Interviewer: The target is a bacterial globin, with this sequence: MPTTQATYDDANLILRLFELRRDEKLRQAREWFAANFTAKTPQELMQIAPPGSQENAYVRMVVSYWEMAASLVTSGVLNQDLFFQSNGECLFVWERVRELVPGFRAVNKNPHSWHNLEIVGTAFVKWMESHGPEAYAGFQAMVHGTAAPRS

The starting minibinder is: GDDDDDELLIKAVIGFLEFWFEPIRVVKRIAKLLLKNPDKDEDENDEEFKRLKEFYKEIGEEFEMFFKMFADFFDNINDDTIFDAIFKFLKKR

Modelled complex:
């Protein structure tokens, strides 16, 4: 018998997560992040989002939102499969920050920064691969192609 | 161009198509889960319907954001490559 069946409460949490990100400032941050965030090192992060800047606030808003959402999944409060099916932006954000994580943690001397996003993002990759070997590869091409200058 | 670039672009188109079908399925899944509570009164049903409509709208807006991320890939992919990817995607289903 499956122990991971989604429930009425899971559906309501998914709706609440969508409602939270309709916030005007968060929507602006998400749009900026999708178009502009390519930092792979703390030095690159400093360049595109220096402390005190609006861009820095956008990064913090986007990543903290998805870290909070991921924490609901890692704690078992929110059904993982339903979350993955309905929240593809989480994987996009993870893909954009995953190379930054080691440097970010080292500079901030906090080995737990973005811990839940890392756990959920890693599981999300495996979930995407279960839909076919080309699905994640295609997603990666999209994410990195939209961020890199065309030569 | 490059054969490696064409293969990567085909993968990207297929991945986009796979990703797009999941949001449609989730709307139906959420709606079914909400209907499992039969003790709701008419005001609760109306509020849930409004929330579901906004959810559907948000799914569409998020799809558009992802489509914009693919815009440069689509502009650089010739029509034969796009049709080949679509054909392969549909044959798998």
């Amino acid at each position: 018998m499956p122990t991971t069946q989604a429930t009425y409460d899971d559906a309501n949490l998914i709706l609440r997560l969508f409602e939270l990100r309709r916030d005007e400032k968060l929507r602006q941050a998400r749009e900026w992040f999708a178009a502009n965030f390519t930092a792979k090192t703390p030095q690159e992060l400093m360049q595109i989002a220096p402390p005190g800047s609006q861009e820095n606030a956008y990064v913090r808003m986007v990543v903290s939102y998805w870290e909070m959402a991921a924490s609901l999944v890692t704690s078992g409060v929110l059904n993982q499969d339903l979350f993955f099916q309905s929240n593809g932006e989480c994987l996009f954000v993870w893909e954009r920050v995953r190379e930054l994580v080691p440097g970010f943690r080292a500079v901030n001397k906090n080995p737990h920064s973005w811990h839940n996003l890392e756990i959920v993002g890693t599981a999300f990759v495996k979930w995407m691969e279960s839909h076919g070997p080309e699905a994640y590869a295609g997603f990666q091409a999209m994410v990195h192609g939209t961020a890199a200058p065309r030569s | 161009g490059d054969d490696d670039d064409d293969e990567l672009l085909i993968k990207a188109v297929i991945g986009f198509l796979e990703f797009w079908f999941e949001p449609i399925r989730v709307v139906k899944r959420i709606a079914k889960l909400l209907l499992k509570n039969p003790d709701k009164d008419e005001d609760e049903n109306d509020e849930e319907f409004k929330r579901l409509k906004e959810f559907y709208k948000e799914i569409g807006e998020e799809f558009e954001m992802f489509f914009k991320m693919f815009a440069d890939f689509f502009d650089n992919i010739n029509d034969d490559t796009i049709f080949d990817a679509i054909f392969k995607f549909l044959k798998k289903r």

Designer: Every structure here is a prediction, and every verdict on binding is computed from those structures rather than measured.

Interviewer: What does I30E do?

Designer: Ile30, in the binder's first helix, rests against the target's Ala11, Ile14, Leu15 and Leu82. The variant scores far below the starting design. It has no reliable docked position, probably because a charged glutamate is costly to bury in such a nonpolar patch.

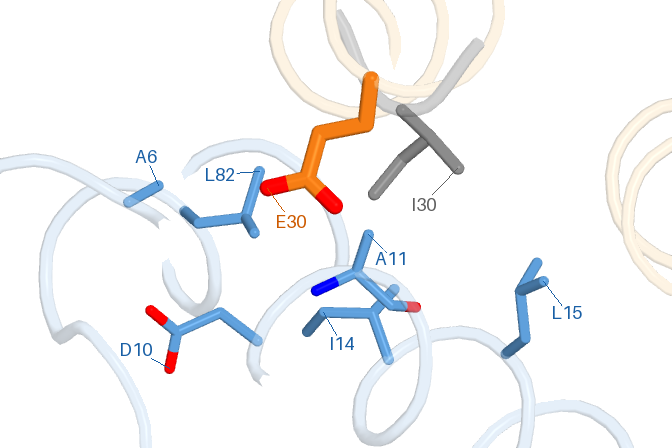
I30E laid onto the starting pose near the target's Ala11, Ile14, Leu15 and Leu82, with the old side chain gray, the new one orange and target residues blue. The close-ups each come from a single predicted structure, whose polar contacts are dashed; the text goes by what most predictions agree on, which may be fewer bonds.

Interviewer: And V26Y, a helical turn earlier?

Designer: The binder's Val26 lies against the target's Gln85 and Ser86. Predicted affinity decreases. Tyrosine keeps both neighbors, but the binder's Phe55 loses the target's Ile14, among other shifts. The bulky ring may disturb the fit nearby.

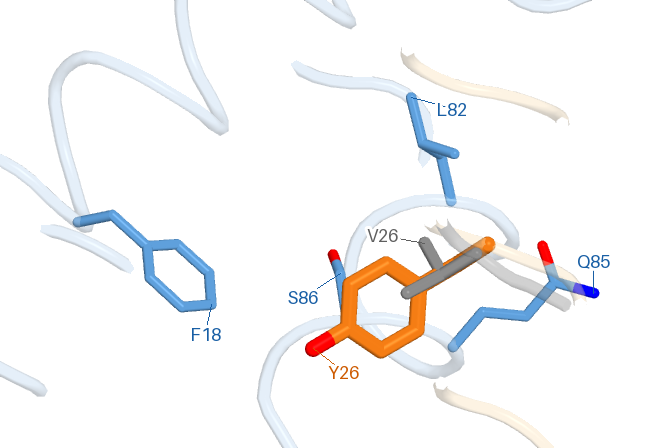
V26Y with the target's Phe18, Leu82, Gln85 and Ser86.

Interviewer: What about L34D?

Designer: The binder's Leu34, late in the first helix, touches the target's Tyr8 and Ala11. This variant is predicted to bind much more weakly, and its placement becomes uncertain. Aspartate likely cannot replace leucine's hydrophobic cover, and it also favors helices less.

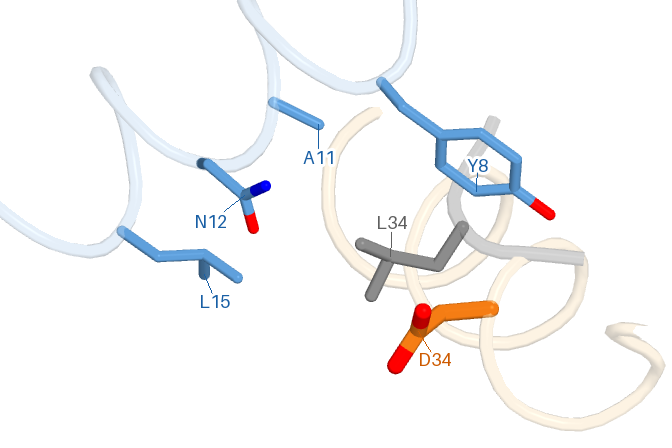
L34D with the target's Tyr8, Ala11, Asn12 and Leu15.

Interviewer: How does R25I fare?

Designer: Arg25, in the same binder helix, only grazes the target's Gln85. Predicted affinity decreases sharply, and no trustworthy pose emerges. So faint a contact doesn't explain that loss.

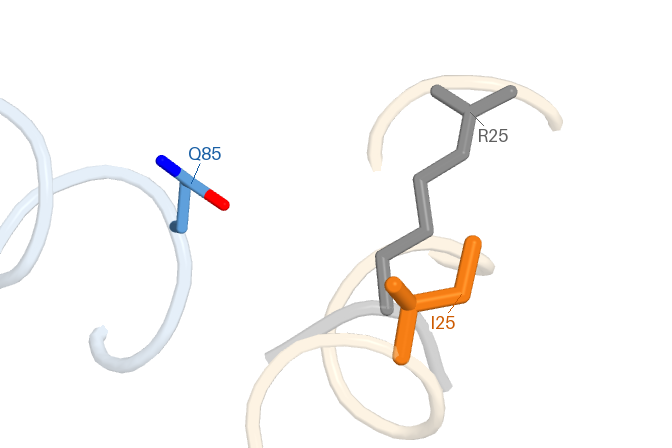
R25I beside the target's Gln85.

Interviewer: What happens with F19V?

Designer: Phe19, midway along the binder's first helix, meets the target's Gly88 and Met128. The variant scores above the starting design and becomes the best design so far. Valine keeps those contacts and adds the target's Phe139. The binder's Glu18, Trp20 and Phe66 also pick up the target's Met128, Phe92 and Ala34, respectively. A smaller hydrophobic side chain may let the surfaces settle together.

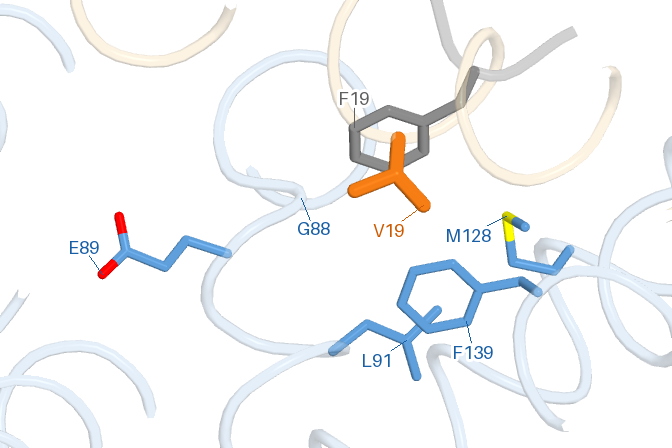
F19V with the target's Gly88, Glu89, Leu91, Met128 and Phe139.

Interviewer: With Val19 in place, what does F66T do?

Designer: Phe66, in the binder's second helix, spans the target's Ala34, Glu89 and Phe92. The variant scores far below the best design so far. Threonine makes no lasting target contact, and the binder shifts, its Val19 leaving the target's Gly88. The ring seems to be an anchor that a short side chain cannot replace.

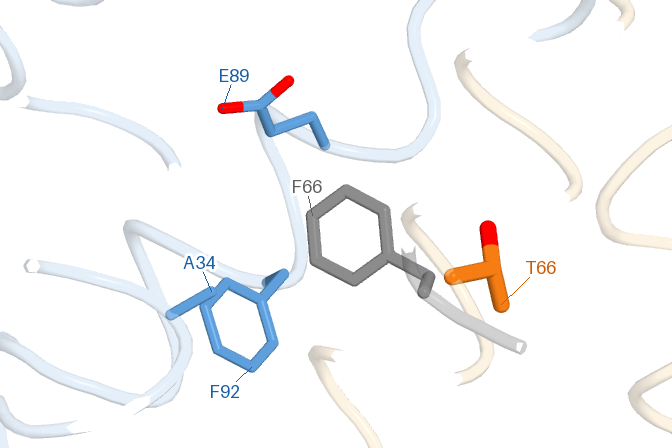
F66T with the target's Ala34, Glu89 and Phe92.

Interviewer: And E48D?

Designer: Glu48, in the binder's second helix, hydrogen-bonds to the target's Tyr8. Predicted affinity is essentially unchanged, so Glu48 stays. The shorter aspartate only brushes the tyrosine, suggesting that the bond contributes little.

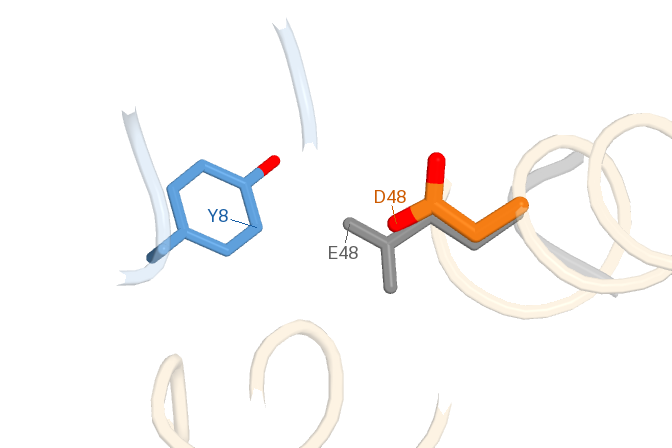
E48D beside the target's Tyr8.

Interviewer: What comes of L8V?

Designer: Leu8, early in the binder's first helix, touches Ala147 in the target's tail. The variant scores about level with the best design so far and isn't kept. Valine retains that contact, so either hydrophobic residue seems adequate. New salt bridges elsewhere, including binder Asp5 to target Arg150, bring no evident net gain.

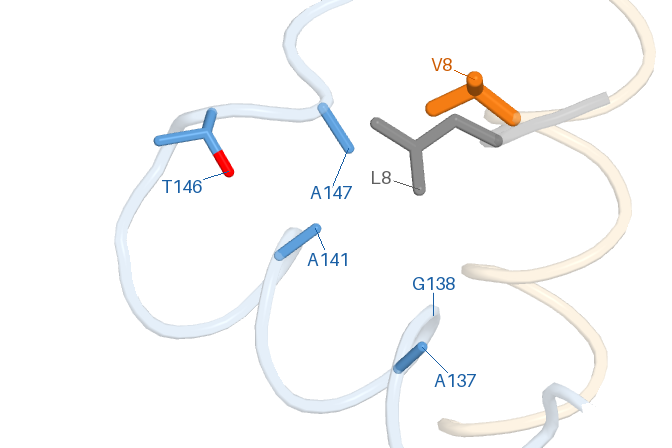
L8V with the target's Ala137, Gly138, Ala141, Thr146 and Ala147.

Interviewer: What about E48V?

Designer: This again replaces the binder glutamate bonded to the target's Tyr8. The variant is predicted to bind about as tightly, and Glu48 remains. Valine has no persistent target contact, so both mutations here suggest that the hydrogen bond is dispensable.

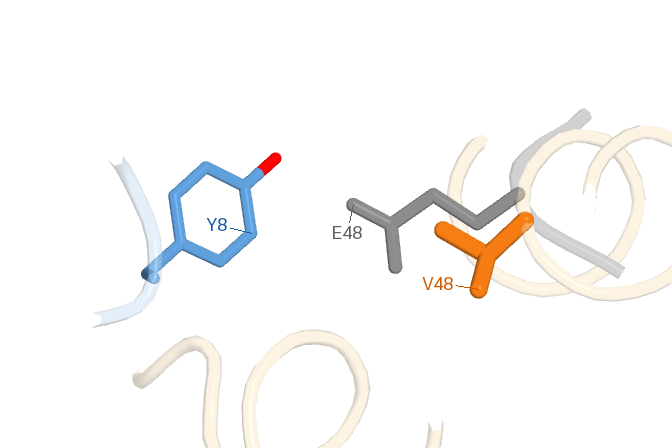
E48V beside the target's Tyr8.

Interviewer: How does F66V do?

Designer: It removes the binder's ring from the target's Ala34, Glu89 and Phe92. Predicted affinity decreases steeply. Like threonine, valine fails to hold any target contact. Since it is similar in size but nonpolar, the shared problem is probably lost reach and ring surface rather than polarity.

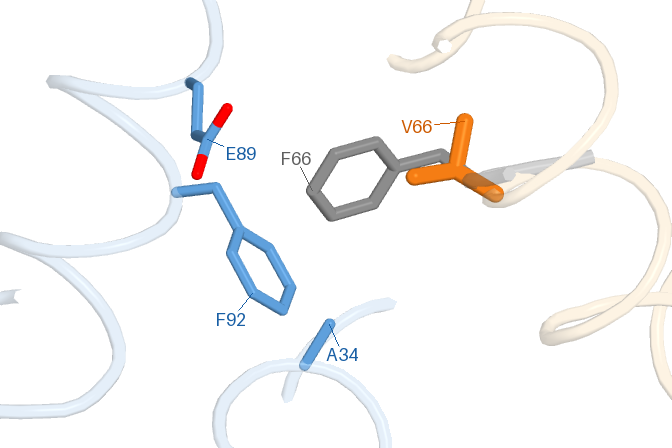
F66V with the target's Ala34, Glu89 and Phe92.

Interviewer: And G15D?

Designer: Gly15, in the binder's first helix, lightly touches the target's Met128, Ala135 and Phe139. The variant is predicted to bind more weakly than the best design so far. Aspartate meets the target's Glu134 and Ala135 and hydrogen-bonds to the Glu134 backbone. But the pose shifts, and the binder's Ala12, Glu18 and Val19 lose contacts while neighbors gain others. Glycine probably allows a close approach that aspartate obstructs.

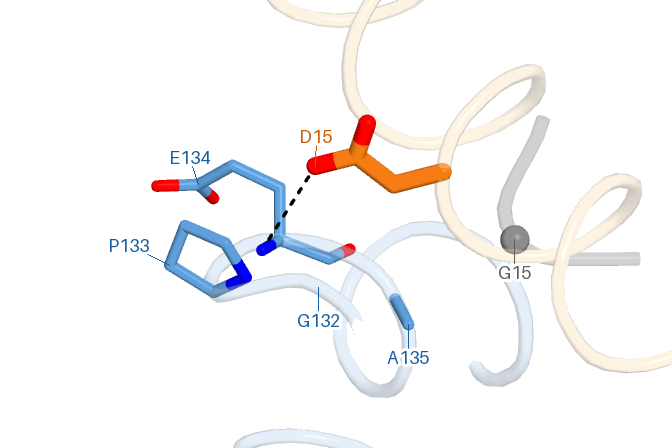
G15D, with the old binder laid onto the new pose, near the target's Gly132, Pro133, Glu134 and Ala135.

Interviewer: What does N76H change?

Designer: Asn76, in the binder's second helix, sits against Pro149 in the target's tail. Predicted affinity holds about steady, and Asn76 stays. Histidine makes the same contact, so this peripheral spot apparently accepts either.

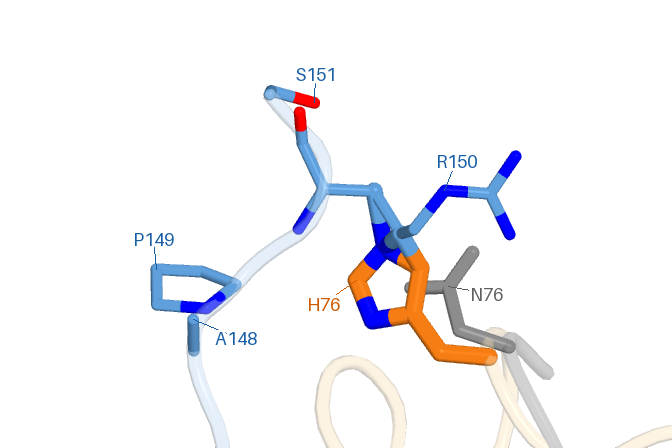
N76H with the target's Ala148, Pro149, Arg150 and Ser151.

Interviewer: What about F16A?

Designer: Phe16, in the binder's first helix, leans on the target's Met142. This variant scores below the best design so far. Alanine instead meets the target's Ala135, Gly138 and Phe139, while the binder's Val13 and Leu17 take up Met142, and its Lys11, Ala12 and Glu18 lose contacts. The ring may help keep this helix seated.

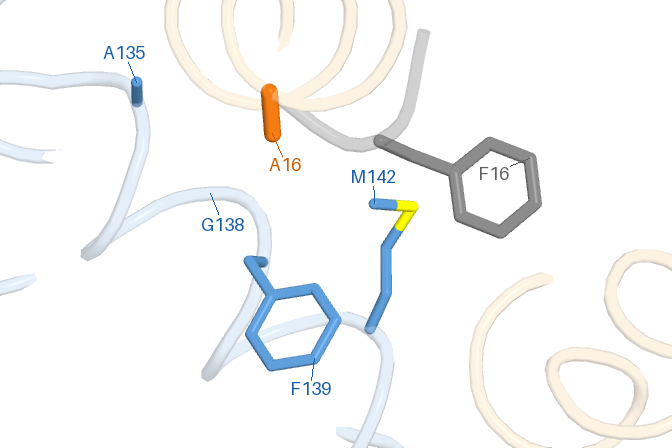
F16A, with the old binder laid onto the new pose, near the target's Ala135, Gly138, Phe139 and Met142.

Interviewer: And F16L?

Designer: Leucine replaces that same binder ring against the target's Met142. Predicted affinity decreases greatly. Leucine touches the target's Met142 and Phe139, but the binder's Glu18 loses the target's Met128, and Val19 loses the target's Gly88 and Phe139. Phenylalanine's particular shape seems to matter, though the contacts don't clearly explain why leucine fares worse than alanine.

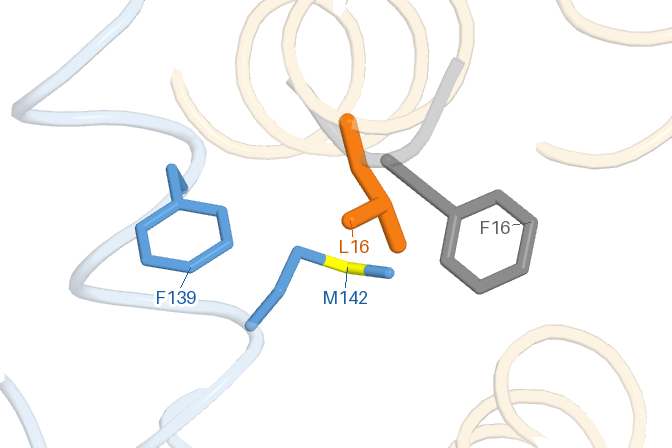
F16L with the target's Phe139 and Met142.

Interviewer: What does V26S do?

Designer: It replaces the binder valine lying against the target's Gln85 and Ser86. The variant is predicted to bind more tightly and becomes the best design so far. Serine keeps both contacts, and the binder's Ala12 gains the target's Met142, though its Met69 and Phe70 each lose a partner. Taken with tyrosine's result, this suggests that a small side chain suits this polar spot, but the contacts don't settle why.

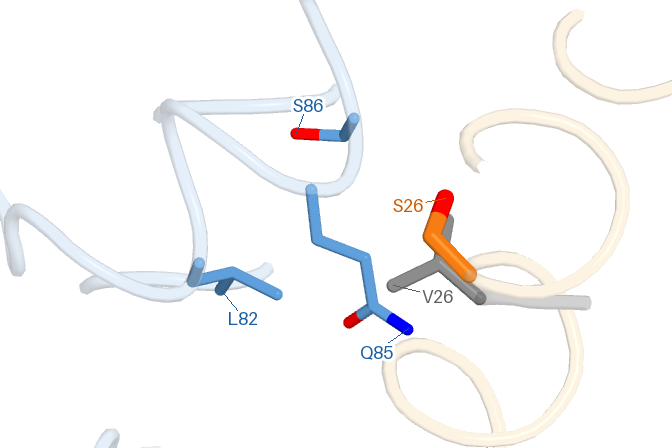
V26S with the target's Leu82, Gln85 and Ser86.

Interviewer: Which design is best overall?

Designer: The one carrying F19V and V26S. It scores far above the starting design, with a confidently predicted interface, and its sequence is: GDDDDDELLIKAVIGFLEVWFEPIRSVKRIAKLLLKNPDKDEDENDEEFKRLKEFYKEIGEEFEMFFKMFADFFDNINDDTIFDAIFKFLKKR

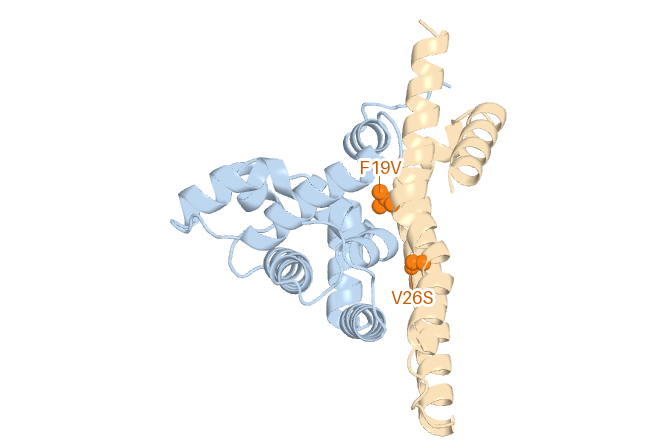
The whole final complex, with the target pale blue, the binder pale orange and the side chains that differ from the start as orange spheres.

Interviewer: What does this target want from a binder?

Designer: The predictions favor two helices with hydrophobic anchors. The binder's Ile30 and Leu34 cover the target's patch around Tyr8, Ala11 and Ile14, its Phe66 reaches the target's Phe92, and its Phe16 meets the target's Met142. Between these, small side chains are favored: the binder's Gly15 near the target's Ala135, Val19 against the target's Gly88, Met128 and Phe139, and Ser26 against the target's Gln85 and Ser86.

The modelled complex also pairs the binder's Glu54, Glu58, Glu61 and Glu62 with target arginines, though no variant tests these salt bridges. Binder positions 8, 48 and 76 tolerate the mutations tried. The predictions argue against acidic residues at binder positions 15, 30 and 34, a bulky ring at 19 or 26, isoleucine in place of Arg25, and shrinking the phenylalanine at 16 or 66.